# Mutating a nanobody against a ParE-like toxin

Target, the ParE-like toxin of a type II ParDE toxin-antitoxin system from Anaeroplasma: MIYSYELTDLVIKDIDDTLNYISNKLCNKKAAIDLMNNIEACINNICAFPLSYSNCNYYLIKDDSIRHAVIKNYILVFKIYDNKIIFLRFKYSKQNKIL

Starting nanobody: QVQLVESGGGLVQAGGSLRLSCAASGRTSSIFVMGWFRQAQGKEREFVATINWSASITYYTNSVKGRFTISRDDATNTVYLQMNSLKPEDTAIYYCAASKSILGSGAKRASVYNYWGQGTQVTVSS

Computed backbone of the complex, before any changes:
Amino acid sequence: MIYSYELTDLVIKDIDDTLNYISNKLCNKKAAIDLMNNIEACINNICAFPLSYSNCNYYLIKDDSIRHAVIKNYILVFKIYDNKIIFLRFKYSKQNKIL
Amino acid sequence: QVQLVESGGGLVQAGGSLRLSCAASGRTSSIFVMGWFRQAQGKEREFVATINWSASITYYTNSVKGRFTISRDDATNTVYLQMNSLKPEDTAIYYCAASKSILGSGAKRASVYNYWGQGTQVTVSS
Repeated sequence: MIYSYELTDLVIKDIDDTLNYISNKLCNKKAAIDLMNNIEACINNICAFPLSYSNCNYYLIKDDSIRHAVIKNYILVFKIYDNKIIFLRFKYSKQNKIL
Repeated sequence: QVQLVESGGGLVQAGGSLRLSCAASGRTSSIFVMGWFRQAQGKEREFVATINWSASITYYTNSVKGRFTISRDDATNTVYLQMNSLKPEDTAIYYCAASKSILGSGAKRASVYNYWGQGTQVTVSS
């Protein structure tokens, strides 16, 4: 009942860039740690209940398998493929009006 | 698909220092977290330290905070554990571990790690 998952190189870079910015540029290691814990929890919940998340038109192309989750001011975009979850992007929600 | 090779263990007097190295090879592009665990004779394997791939987040077990530092070298795909002010209770086999999962505080659990080195012995004499 729990999906396995994969991270694209792009979502890894999105997350790393965000955490590095908060931790190093904003000098707020605690906020970066808190965000990482929220991302971990969100990924676990997506892998358990992927269909509880809303569809989105990430590429302006209708694909019913592409969904998103909100984590604070960010969105985590993922796709359901076979028995896997593929995490596609992690973006500041105000910067990208996919929703 | 990922191989981890530890080095740098040995015998050292209490108060001394050692630096452990863990070289990762193979398909390393999908590894998000690397860390160190240790196992003393007759005890369970315990968490020591972890670092995310970008080196922006580190975790340490309380007994090593301020004495041990985890770091990574992007050019050599290597993670280090600098161990200072060593105590006899630090004596253990030290294992390098790697995970393809996104982990926050969950990185403290050995069960979430997909790849393990063979271990390097650290012995701290009094």

The site is mostly helical. The nanobody's CDR1 and CDR2 loops rest against target Asp16, Leu19, Ala32, Ile33 and Met36. CDR3 meets target Asn37, Ile39, Glu40 and Ile43, along with the strand residues Tyr5 and Leu7. Numbering is sequential along each chain and follows no antibody scheme.

All structures and binding effects here are computed and would need confirming by experiment. Each variant is built on and compared with the reference, the best design so far, which is initially the starting nanobody. Every mutation is in the binder.

## Glycine 106 to valine

The backbone of Gly106, in CDR3, hydrogen-bonds to target Glu40. What does a branched side chain do here?

Result: The variant is predicted to bind more weakly and is dropped. It has no reliable pose, so crowding of the loop is only a possible explanation.

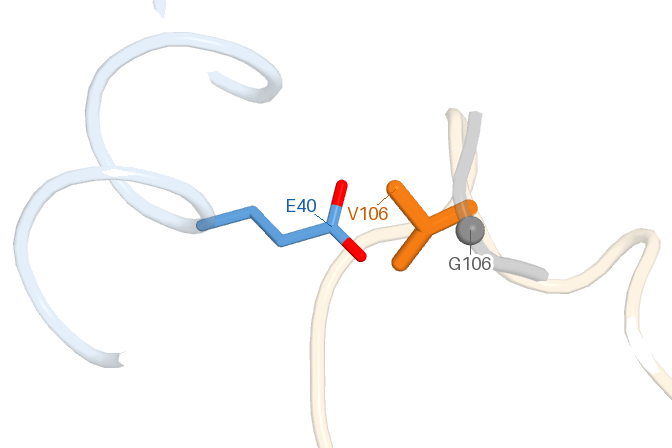
Glycine 106 to valine near target Glu40, overlaid on the reference pose, with the old residue gray, the new one orange and the target blue. Each close-up shows one of several predicted models, with close polar atoms joined by dashes; the text counts only contacts that most of the models share.

## Glycine 104 to tyrosine

Gly104, also in CDR3, makes its own backbone hydrogen bond to target Glu40. How does an aromatic ring fare?

Result: Tyrosine is computed to be unfavorable, and glycine stays. The new contacts are uncertain, but the ring may be too bulky.

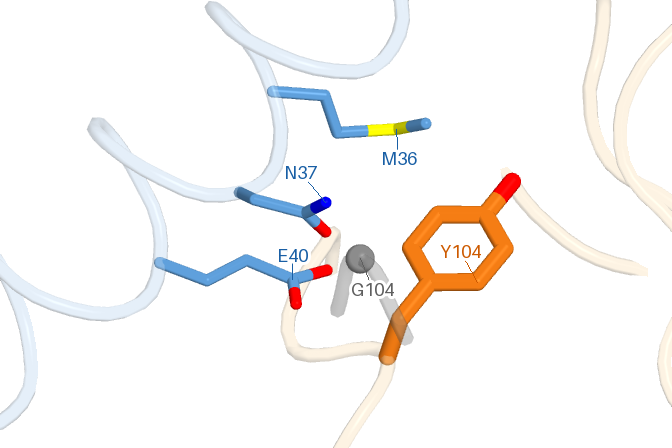
Glycine 104 to tyrosine, with target Met36, Asn37 and Glu40.

## Glycine 104 to leucine

What if the same Gly104, bonded to target Glu40, becomes aliphatic?

Result: Leucine is predicted to diminish binding and is set aside. No dependable pose emerges, though the difficulty seems to extend beyond aromatic rings.

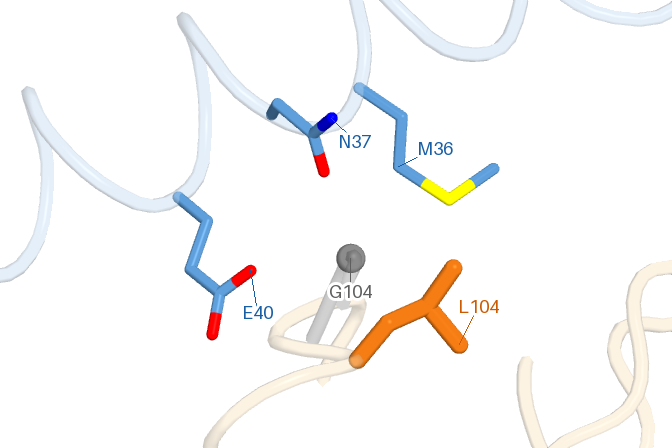
Glycine 104 to leucine, with target Met36, Asn37 and Glu40.

## Glycine 104 to aspartate

How does a short, charged residue compare with Gly104 beside target Glu40?

Result: Predicted binding is weaker, so the reference stands. The pose is unresolved. Repulsion from Glu40 could contribute, but a need for glycine's small size or flexibility would explain all three replacements.

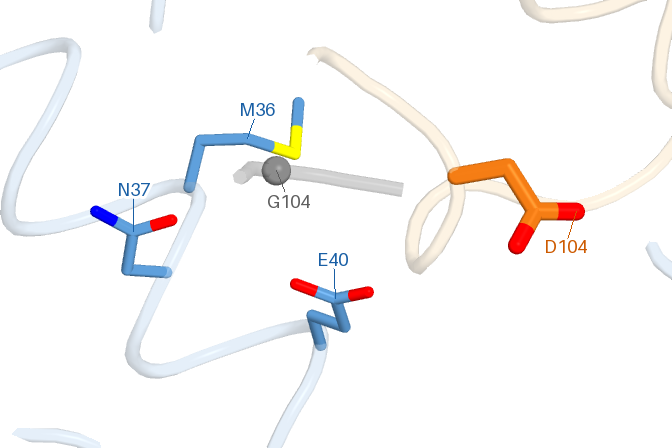
Glycine 104 to aspartate, overlaid on the reference pose, with target Met36, Asn37 and Glu40.

## Tryptophan 53 to asparagine and glycine 104 to phenylalanine

Trp53, in CDR2, only grazes target Asp16, while Gly104 bonds to target Glu40. What follows from shrinking one and enlarging the other?

Result: The pair is computed to be unfavorable and is discarded. Its contacts cannot be assigned. Losing Gly104 may be explanation enough, leaving asparagine's effect unknown.

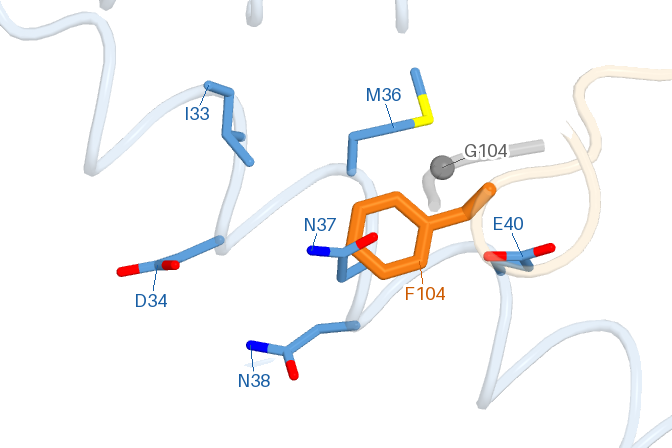
Glycine 104 to phenylalanine, overlaid on the reference pose, with target residues including Met36, Asn37 and Glu40.

## Isoleucine 102 to threonine and glycine 106 to aspartate

Ile102, in CDR3, nestles against target Leu7, Ile39 and Ile43, and its backbone hydrogen-bonds to target Tyr5. Gly106 bonds to target Glu40. What happens when both become more polar?

Result: This variant is predicted to bind more weakly and is not kept. It lacks a trustworthy pose, and either mutation could be responsible.

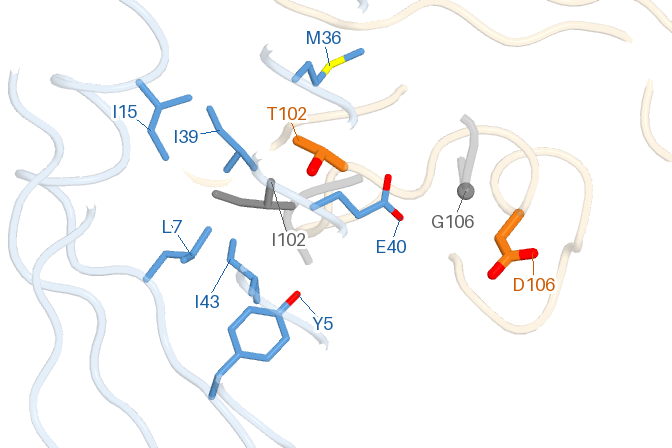
Isoleucine 102 to threonine and glycine 106 to aspartate, with target residues including Tyr5, Leu7, Glu40 and Ile43.

## Isoleucine 102 to threonine

What does threonine do alone, where Ile102 meets target Leu7, Ile39 and Ile43?

Result: The mutation is predicted to diminish binding, leaving the reference unchanged. Although the pose is uncertain, a hydroxyl group probably suits this hydrophobic patch poorly.

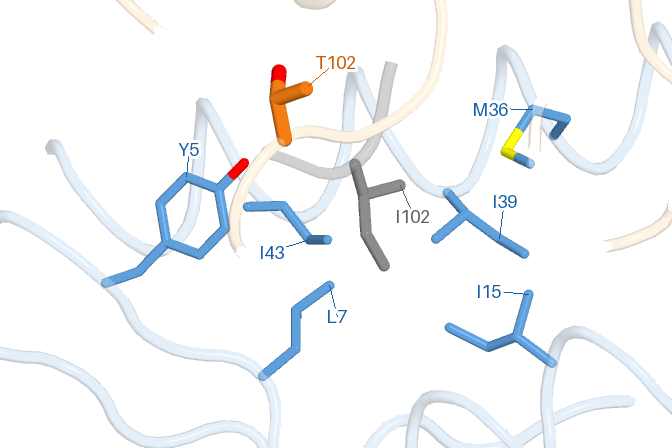
Isoleucine 102 to threonine, with target residues including Leu7, Ile39 and Ile43.

## Isoleucine 102 to leucine and glycine 104 to threonine

Ile102 occupies that hydrophobic patch, and Gly104 bonds to target Glu40. How does an isomer at the first position combine with a small polar residue at the second?

Result: The combination is computed to be unfavorable and is dropped. No clear pose is available. Given the earlier Gly104 variants, leucine need not be at fault.

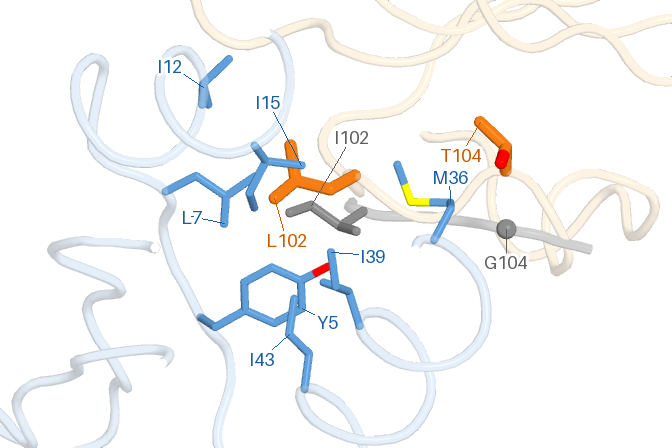
Isoleucine 102 to leucine and glycine 104 to threonine, overlaid on the reference pose, with target residues including Leu7, Ile39 and Ile43.

## Serine 29 to methionine and glycine 106 to tyrosine

Ser29, in CDR1, lightly brushes target Asp9 and Ile12, and Gly106 bonds to target Glu40. What comes of enlarging both?

Result: Weaker binding is predicted, and neither mutation is retained. The contacts are unknown, but the outcome fits the earlier hint that position 106 has little room.

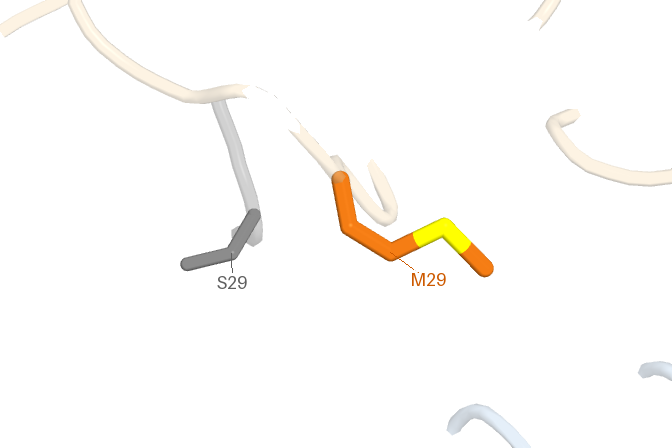
Serine 29 to methionine, overlaid on the reference pose, with no target residue close enough to draw.

## Tryptophan 53 to arginine and isoleucine 102 to valine

Trp53 scarcely reaches target Asp16, while Ile102 lies against target Leu7, Ile39 and Ile43. What do a positive charge and a shorter hydrophobic side chain bring?

Result: The variant is predicted to bind more tightly and becomes the reference. Arg53 forms a salt bridge with target Asp16 and rests against it and Ile12. Val102 keeps isoleucine's contacts, including the backbone bond to target Tyr5. Charge pairing plausibly helps, and valine, unlike the similarly shaped threonine, remains nonpolar, but neither mutation is tested alone.

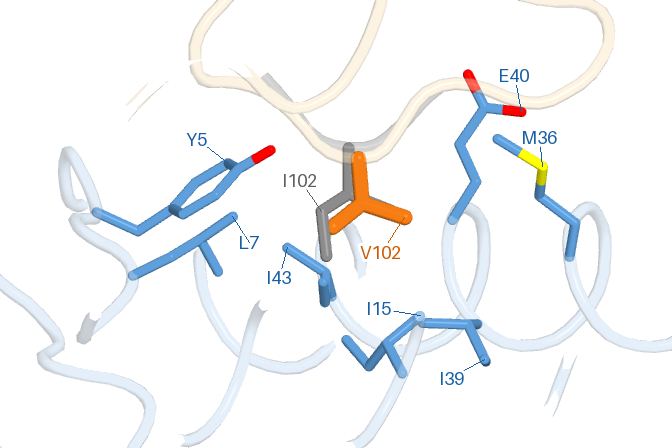
Isoleucine 102 to valine, with target residues including Tyr5, Leu7, Ile39 and Ile43.

## Arginine 53 to phenylalanine and isoleucine 57 to leucine

Arg53 pairs with target Asp16, and Ile57, also in CDR2, contacts target Leu19, Ala32, Ile33 and Met36. What if the first turns aromatic and the second shifts its branch point?

Result: Together they are predicted to diminish binding, so Arg53 and Ile57 remain. The pose is unreliable. Phenylalanine cannot form a salt bridge, and leucine may also fit less well.

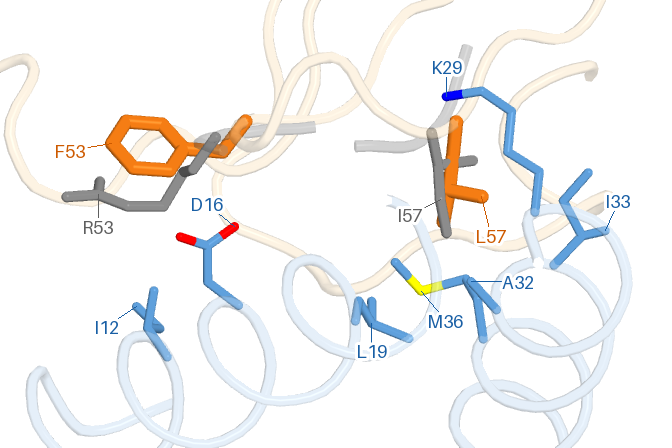
Arginine 53 to phenylalanine and isoleucine 57 to leucine, with target residues including Asp16, Leu19 and Ile33.

## Serine 101 to lysine

Ser101, in CDR3, makes only marginal contact with target Tyr5. How does a long, basic side chain compare?

Result: Lysine is predicted to boost binding and joins the reference. It lies against Tyr5, and binder Asn52 gains contact with target Met36. Lysine's methylene chain probably covers the aromatic ring better than serine can.

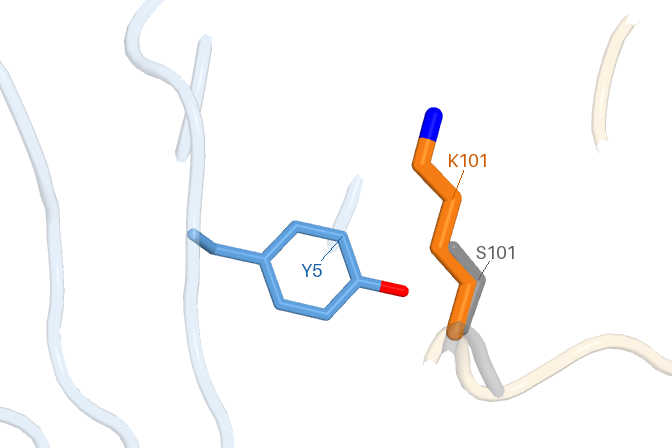
Serine 101 to lysine, with target Tyr5.

## Serine 111 to glutamate

Ser111, in CDR3, has no consistent target contact. What does a negative charge do there?

Result: Predicted binding is essentially unchanged, and serine stays. Glutamate finds no lasting partner either, which probably explains the indifference.

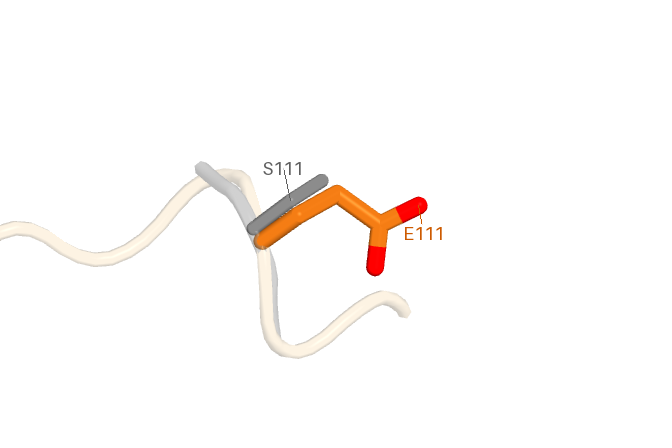
Serine 111 to glutamate, with no target residue close enough to draw.

## Serine 54 to asparagine

In the current reference, Ser54 of CDR2 sits against target Asn20. What difference does an amide make?

Result: The mutation is computed to be roughly neutral and is not carried forward. Asn54 hydrogen-bonds to target Asn20 and the backbone of Leu19, while binder Ser56 bonds to target Ser23 through its side chain instead of its backbone. The added bonds may merely replace bonds to water.

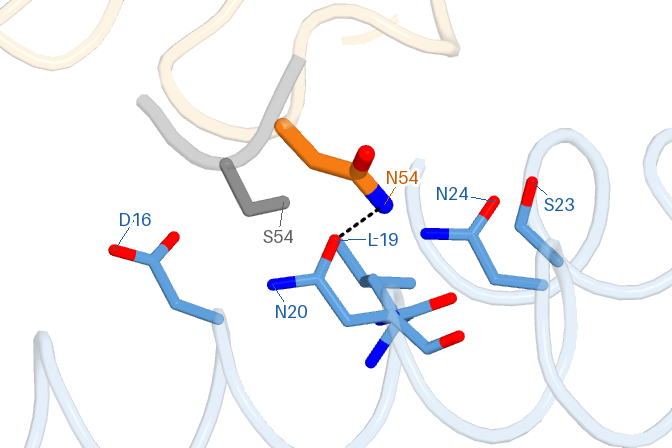
Serine 54 to asparagine, with target residues including Leu19, Asn20 and Ser23.

## Tyrosine 59 to histidine and leucine 103 to proline

Tyr59, in CDR2, now only skims target Ile33 and Asn37, as Leu103, in CDR3, does target Met36 and Glu40. How do a smaller ring and a more rigid residue fare?

Result: The pair is computed to be favorable, and both enter the reference. Pro103 settles against target Met36, while His59 just grazes Ile33. Binder Ser29 gains a hydrogen bond to target Asp9, and binder Asn52 trades its Met36 contact for a hydrogen bond to Asp16. Gly104 loses its bond to target Glu40. Proline may steady the loop, though the two effects cannot be separated.

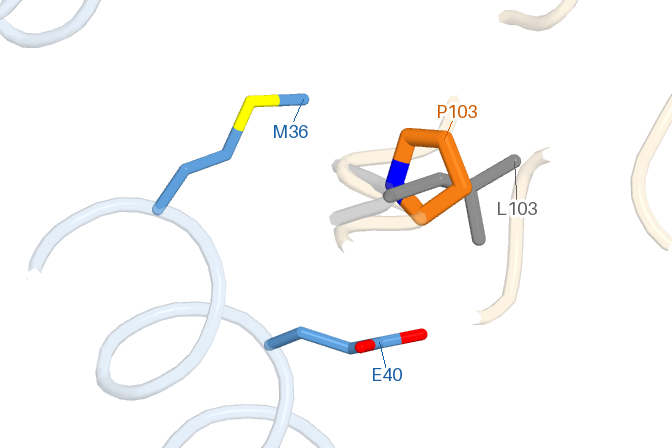
Leucine 103 to proline, with target Met36 and Glu40.

## Isoleucine 31 to valine

Ile31, in CDR1, has no persistent contact with the target. What happens when it is one carbon shorter?

Result: The variant is predicted to bind more tightly and becomes the reference. Val31 likewise has no stable partner, while binder Ile57 loses contact with target Met36, and binder Val102 with target Leu7. These contacts do not explain the gain.

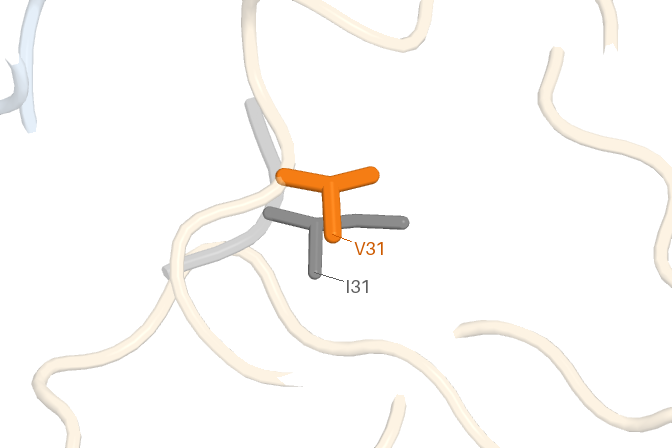
Isoleucine 31 to valine, with no target residue close enough to draw.

## The final design

The best design carries Val31, Arg53, His59, Lys101, Val102 and Pro103. It is predicted to bind far more tightly than the starting nanobody, and its interface is modelled with confidence.

Final sequence: QVQLVESGGGLVQAGGSLRLSCAASGRTSSVFVMGWFRQAQGKEREFVATINRSASITHYTNSVKGRFTISRDDATNTVYLQMNSLKPEDTAIYYCAASKKVPGSGAKRASVYNYWGQGTQVTVSS

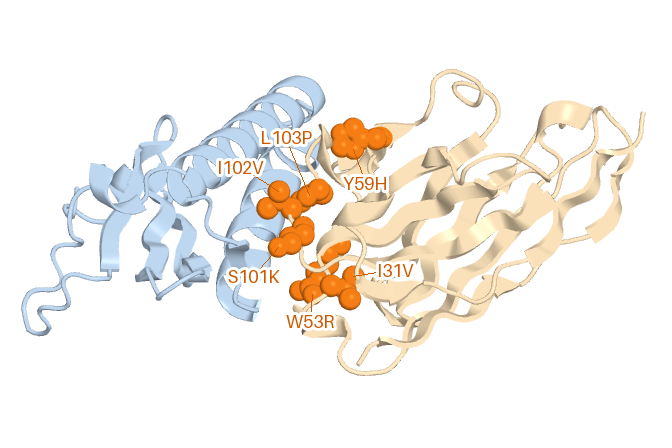
The whole final complex, with the target pale blue, the binder pale orange and side chains that differ from the start as orange spheres.

## What this target wants from a binder

In CDR3, the predictions favor a long side chain such as Lys101, which lies on target Tyr5 and finally also hydrogen-bonds to its backbone. Compact, nonpolar Val102 and Pro103 meet target Met36, while Ser105 and Gly106 hydrogen-bond to target Glu40.

Elsewhere, the model pairs hydrophobic surfaces: binder Phe32 covers target Leu7, Ile12 and Ile15, and binder Ile57 covers Leu19, Ala32 and Ile33. The target's acids take basic or polar partners, with binder Arg27 and Ser29 at Asp9, and Asn52 and Ser54 at Asp16. Arg53 comes from a favorable pair, although its salt bridge is not among the final contacts.

The predictions argue against replacing binder Gly104, enlarging Gly106 or putting polar threonine at position 102, and extra hydrogen bonds at position 54 bring no computed advantage.